Interviewer: Which surface of the target does the binder cover?

Designer: Two helical stretches, with a neighbouring loop and strand edges, on an RNA-binding protein from Candidatus Curtissbacteria, possibly just one domain of it. All structures and outcomes here are computed, with none measured by experiment.

Interviewer: The target sequence is: MFTQVGDLIKTLPKRSKTPDAIVALHVRRAFFDSLKKVCGDLPESVLKTARPTSFKKGVLTVKSPGLMSSELQMRAGGLMRDINETLGKKIVRSLRFRSF

The starting design, a 94-residue minibinder, is: MSKKEIKKAIKEIKKEFEKEPPKPVKKFIKRIKRKLPKKQRKKYIKNLNRAIRDLKNGKPSPETLNQLLIVFRSRRLRKKLEKLLKLIEKEEKN

In silico complex, binder last:
């Protein structure tokens, strides 16, 4: 039973970290926003072939067709920089590209 | 839509590949050689050559066309590739 609003605030756990699932969701969203910016010269049908498949331990893995993977690799530095700028801090430490 | 429209669209695009690789293909290969490790660029160049071959053989897939759209930057050729892509995707739904 709460006695006052101030007591309720005291009982909330201190925030140490955002849950991993929420972070991965934000990273995926930032990836698509950054893809449109950094690779805006590519048609939308091409951009849609790039799929972020996992984010673990700072590594964002992106699966795409062979030539799209090559293009993303050539732009990886700018892409990672824009993703982290969108997120507000350095969350993505590296990009991994897998082709299919 | 008919397969005749698809064949006509392929024929128009094939004119761009009649004698030798178009300048955009040569430029893209130079960019890959400059920026990517040796092992990776051989794989990507092989993929590009296969995409061109599939187009010349009259059997481009949506994947083939999306890969060619990465290489070809001219507005005219991109419009032709995008038109062909839409025709093939529509035909595959039917």

That is the current lead, and each design is made from the lead and compared with it. Does I70L with E82F affect binding?

Designer: It seems to: predicted binding weakens sharply. The binder's Ile70, in helix 4, packs against target Val46, Leu67, Met68 and Glu71, while its Glu82, in helix 5, only grazes target Pro43. The variant has no reliable pose. Leucine's different branching may fit poorly, but either edit could be responsible.

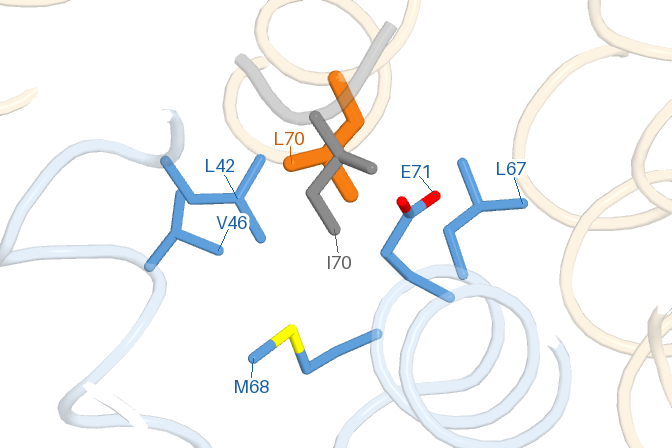
I70L overlaid on the earlier pose near target Val46, Leu67, Met68 and Glu71, with the old side chain gray, the new one orange and target residues blue. The close-ups each come from a single predicted structure, whose polar contacts are dashed; only those that persist from model to model count as bonds in the text.

Interviewer: Characterise the outcome of E63A.

Designer: Impaired binding, as modelled, and an uncertain placement. The binder's Glu63, in helix 4, only brushes target Pro65 and Phe100, so its contacts don't explain the loss.

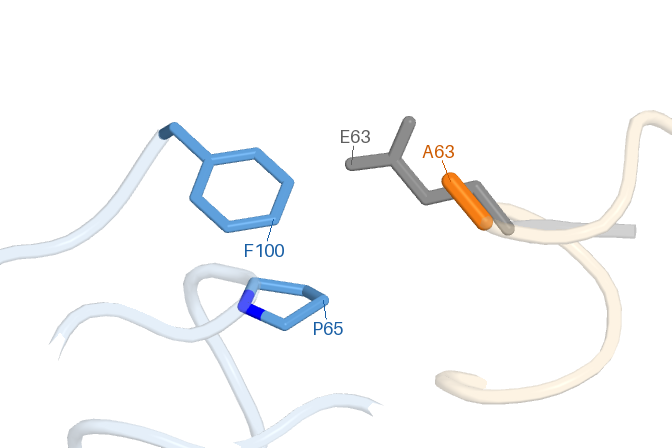
E63A beside target Pro65 and Phe100.

Interviewer: What happens if we go with R31L?

Designer: Predicted binding gets much weaker. The binder's Arg31, in helix 2, forms a salt bridge with target Glu71 and leans on Met74, though it also nears the like-charged Arg75. Leucine cannot make that bridge, which may be why no convincing pose emerges.

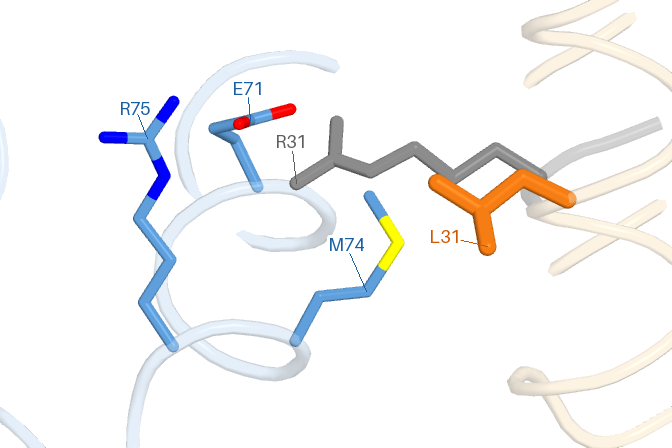
R31L with target Glu71, Met74 and Arg75.

Interviewer: Tell me whether I70R affects binding.

Designer: Apparently so: computed binding drops steeply, with no dependable pose. A long, charged side chain replaces the isoleucine lying against target Val46, Leu67 and Met68. I infer that this largely nonpolar patch suits isoleucine's compact shape.

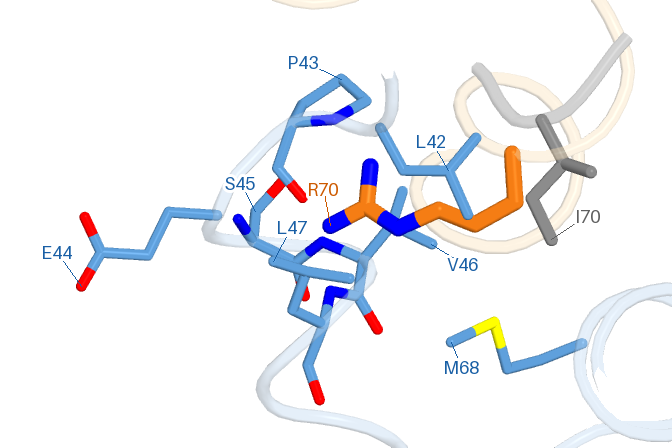
I70R overlaid on the earlier pose near target Leu42, Val46 and Met68.

Interviewer: How would you characterise Q40V with Q67I?

Designer: Severely impaired binding is predicted, and the pose is unresolved. The binder's Gln40, in helix 3, hardly reaches target Gln73. Its Gln67, in helix 4, packs on target Leu67 and hydrogen-bonds to that residue's backbone. Isoleucine's side chain cannot supply that bond, a plausible cause, though the edits aren't separated.

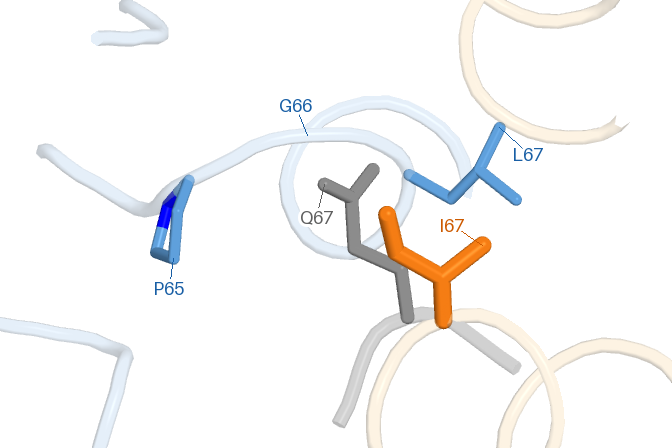
Q67I near target Pro65, Gly66 and Leu67.

Interviewer: What happens with N66D?

Designer: Binding is expected to weaken, and the placement becomes doubtful. The binder's Asn66, in helix 4, hydrogen-bonds to target Ser45 and rests on Val46 and Thr49. Aspartate is similar in size, so the cost may come from putting a charge against this uncharged surface.

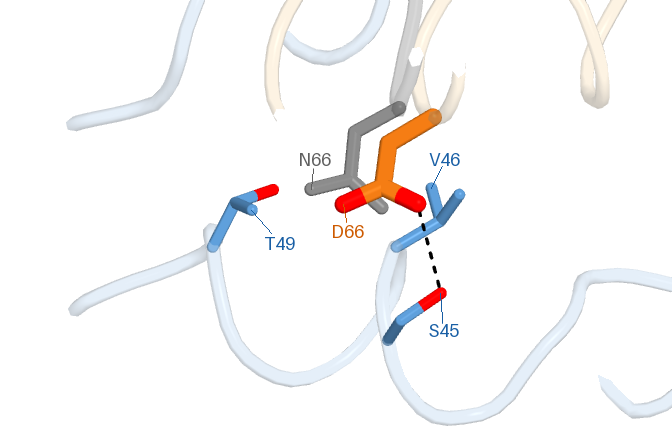
N66D with target Ser45, Val46 and Thr49.

Interviewer: Does I70H with R78N make a difference?

Designer: It seems to: modelled binding is far weaker, without a trustworthy pose. Histidine brings a polar ring to the patch Ile70 covers. Asparagine shortens the binder's Arg78, in helix 5, which hydrogen-bonds to the backbone of target Asp41 and packs against Pro43. Either could hurt.

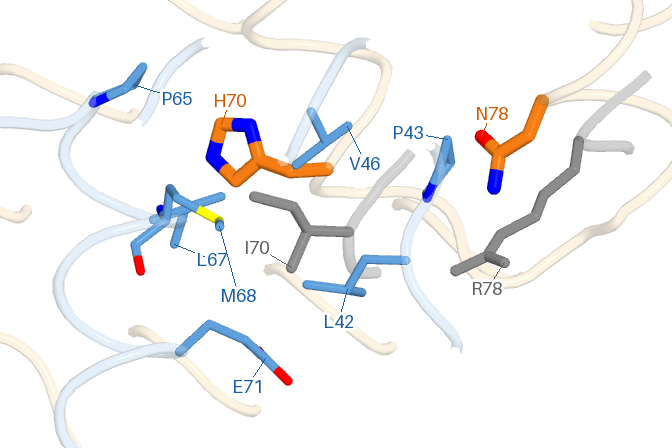
I70H and R78N around target Pro43, Val46, Leu67 and Met68.

Interviewer: Characterise L69M for me.

Designer: Essentially unchanged binding, by prediction. In helix 4, methionine covers target Pro43 and Val46 as leucine does, so either nonpolar chain appears adequate. The binder's Glu63 and Gln67 pick up contact with target Pro65 without evident benefit. The current lead keeps leucine.

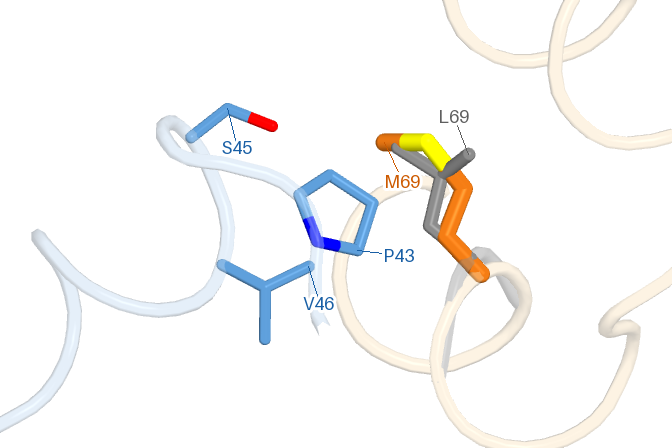
L69M against target Pro43 and Val46.

Interviewer: What if we go with L48I and E82K?

Designer: Predicted binding gets weaker, with no settled pose. The binder's Leu48, in helix 3, meets target Leu67, and isoleucine could disturb that fit. E82K reverses a charge at the interface's rim. This design cannot tell us which matters.

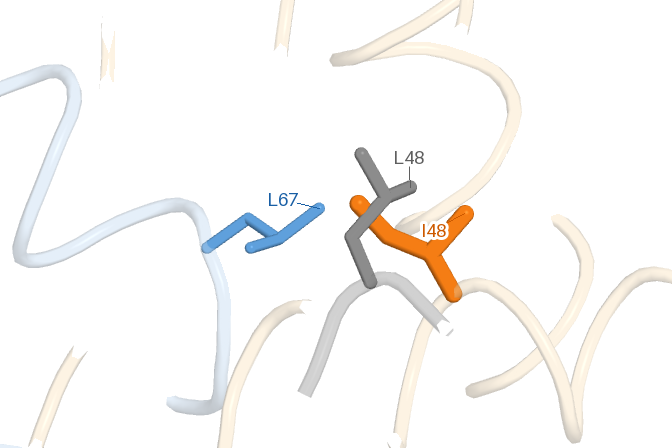
L48I beside target Leu67.

Interviewer: Tell me whether Q40Y with N47I affects binding.

Designer: It seems to: predicted binding improves, and this design becomes the current lead, with both edits. In helix 3, the binder's Tyr40 skims target Gln73 just as glutamine does. Ile47, however, packs on target Gly66 and Leu67, where asparagine scarcely reaches Gly66, and the binder's Tyr44 also gains Leu67. Extra nonpolar cover is the likely explanation, although neither edit appears alone.

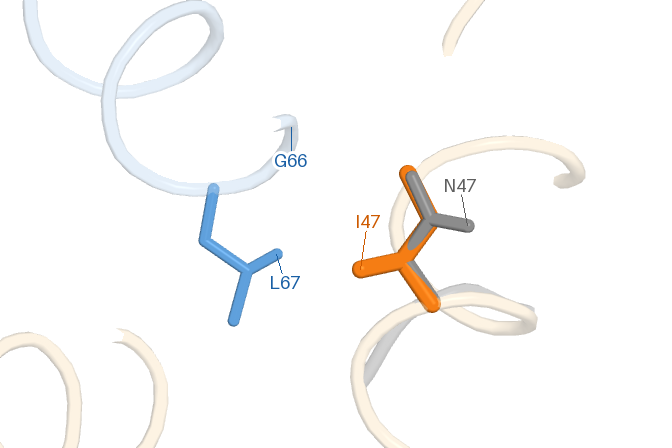
N47I with target Gly66 and Leu67.

Interviewer: What is the outcome of K35H?

Designer: Unchanged binding, near enough, in the model. Lysine and histidine at this helix 2 position both lie against target Met74, suggesting that the contact matters more than a full positive charge. Lysine stays.

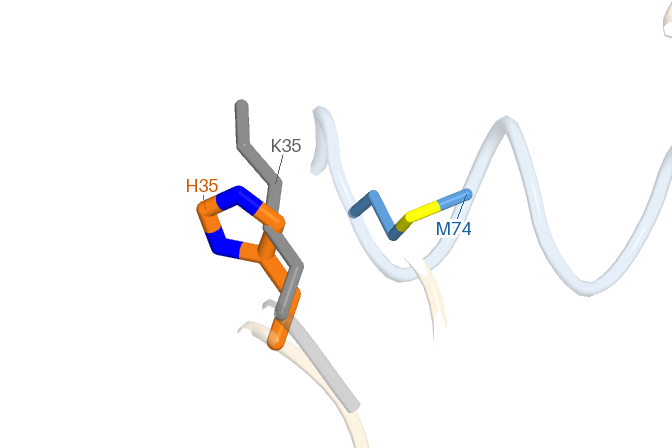
K35H beside target Met74.

Interviewer: What happens if we choose L36F?

Designer: Nothing really; predicted binding is about level. In the loop after helix 2, phenylalanine touches the same target residues as leucine: Ser70, Gln73 and Met74. The ring seems to fit without finding new partners, and the edit isn't kept.

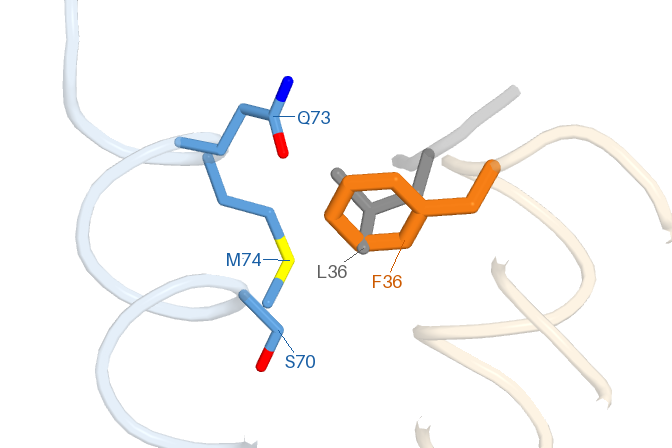
L36F with target Ser70, Gln73 and Met74.

Interviewer: Does Y44H affect binding?

Designer: It appears to: computed binding weakens greatly. The binder's Tyr44, in helix 3, spans target Gly66, Leu67 and Ser70 and hydrogen-bonds to Gln73. Histidine still packs on Gly66 and Ser70, adding hydrogen bonds to Ser70 and the Gly66 backbone, but loses Leu67 and Gln73. Those new bonds apparently cannot replace tyrosine's reach and nonpolar area.

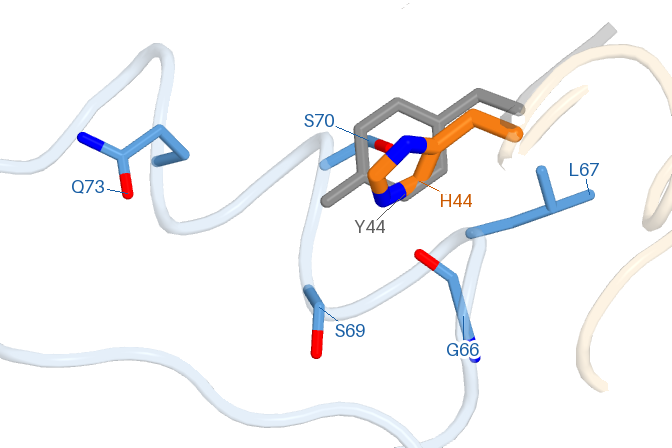
Y44H among target Gly66, Leu67, Ser70 and Gln73.

Interviewer: Characterise the outcome of F28Y.

Designer: Improved binding is predicted, making this the current lead. The binder's Phe28, in helix 2, packs on target Leu67. Tyrosine retains that, also touches Glu71 and Met74, and hydrogen-bonds to Ser70 and Glu71. The binder's Tyr44 gains target Ser69 too. The added hydroxyl probably helps because it finds polar partners while the ring keeps its nonpolar contact.

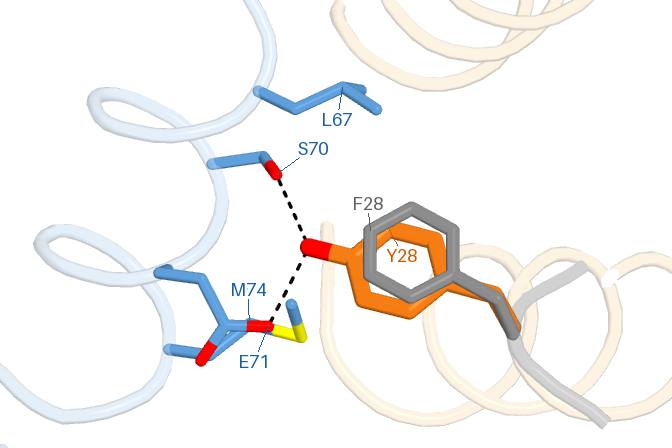
F28Y with target Leu67, Ser70, Glu71 and Met74.

Interviewer: What happens with L55I?

Designer: Very little, according to the prediction. Neither side chain at this helix 3 position makes lasting contact with the target, which fits the flat result. Leucine remains.

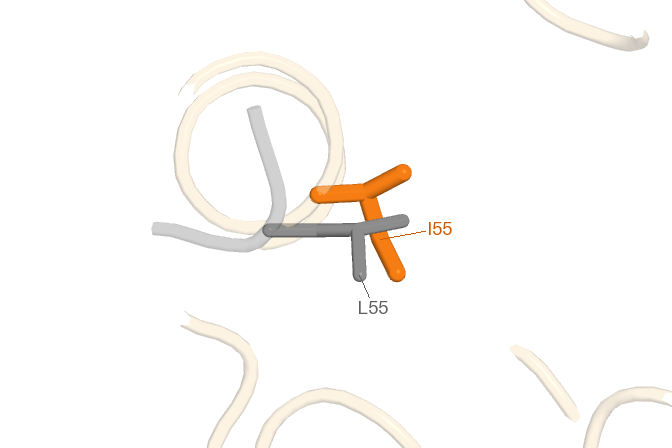
L55I, with no target residue close enough to draw.

Interviewer: Tell me whether I47L matters.

Designer: It seems to: modelled binding weakens. The binder's Ile47 reaches target Gly66 and Leu67, whereas leucine holds only Gly66. The two are isomers, so branching near the backbone probably directs isoleucine toward Leu67. The current lead keeps it.

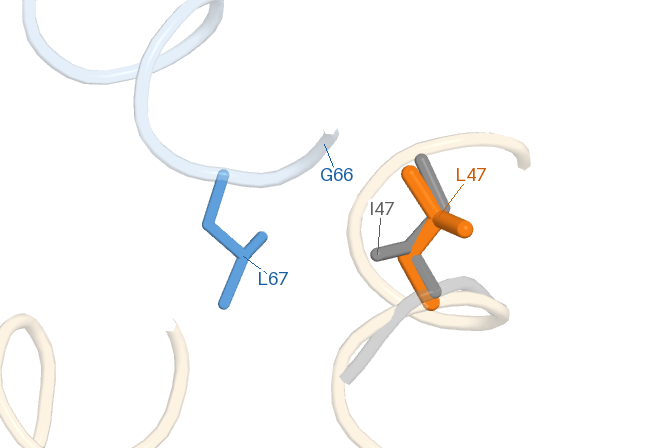
I47L near target Gly66 and Leu67.

Interviewer: How would you characterise N66I?

Designer: Improved binding, as computed, so the edit joins the current lead. Going in, the binder's Asn66 hydrogen-bonds to target Ser45 and packs on Val46. Isoleucine gives up the bond but covers both Val46 and Thr49. Meanwhile the binder's Glu82 bonds to target Ser45, and its Leu69 loses target Pro43. Taken with N66D, this suggests the spot prefers nonpolar bulk and dislikes negative charge.

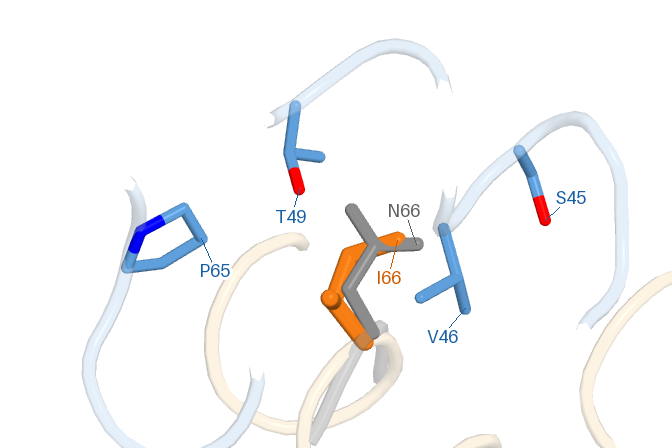
N66I with target Ser45, Val46 and Thr49.

Interviewer: What happens if we go with E63Q?

Designer: Predicted binding is roughly unchanged, so glutamate stays. Both side chains lightly touch target Pro65 and Phe100, and glutamine loses a faint contact with Gly66. Given E63A, a long polar side chain may matter more than charge, though the contacts don't show why.

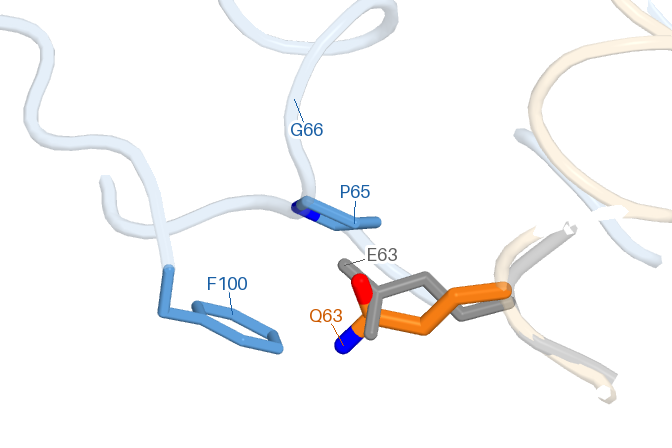
E63Q near target Pro65, Gly66 and Phe100.

Interviewer: Which design comes out best overall?

Designer: The one carrying F28Y, Q40Y, N47I and N66I. It is predicted to bind far better than the start, with a confidently modelled interface. Its sequence is: MSKKEIKKAIKEIKKEFEKEPPKPVKKYIKRIKRKLPKKYRKKYIKILNRAIRDLKNGKPSPETLIQLLIVFRSRRLRKKLEKLLKLIEKEEKN

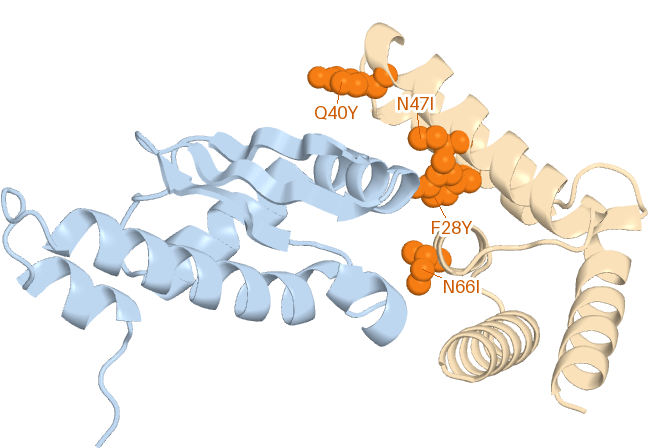
The final complex, with the target pale blue, the binder pale orange and side chains that differ from the start as orange spheres.

Interviewer: So what does this target want from a binder?

Designer: The predictions favor well-shaped nonpolar cover of target Leu67 and Val46. On the binder, that means isoleucine at 47, 66 and 70, supported by Leu48 and by leucine or methionine at 69. Tyrosines at 28 and 44 pair packing on target Leu67 with hydrogen bonds, the first to Ser70 and Glu71, the second to Gln73.

They also favor keeping the binder's Arg31 for its salt bridge with target Glu71. Its Gln67 and Arg78 bond to the target's backbone and look worth retaining, though neither is edited alone. Binder positions 35 and 36, beside target Met74, tolerate some variation.

The things to avoid are arginine at binder position 70, aspartate at 66, alanine at 63, leucine at 31 or 47, and a smaller ring at 44 that trades packing for hydrogen bonds.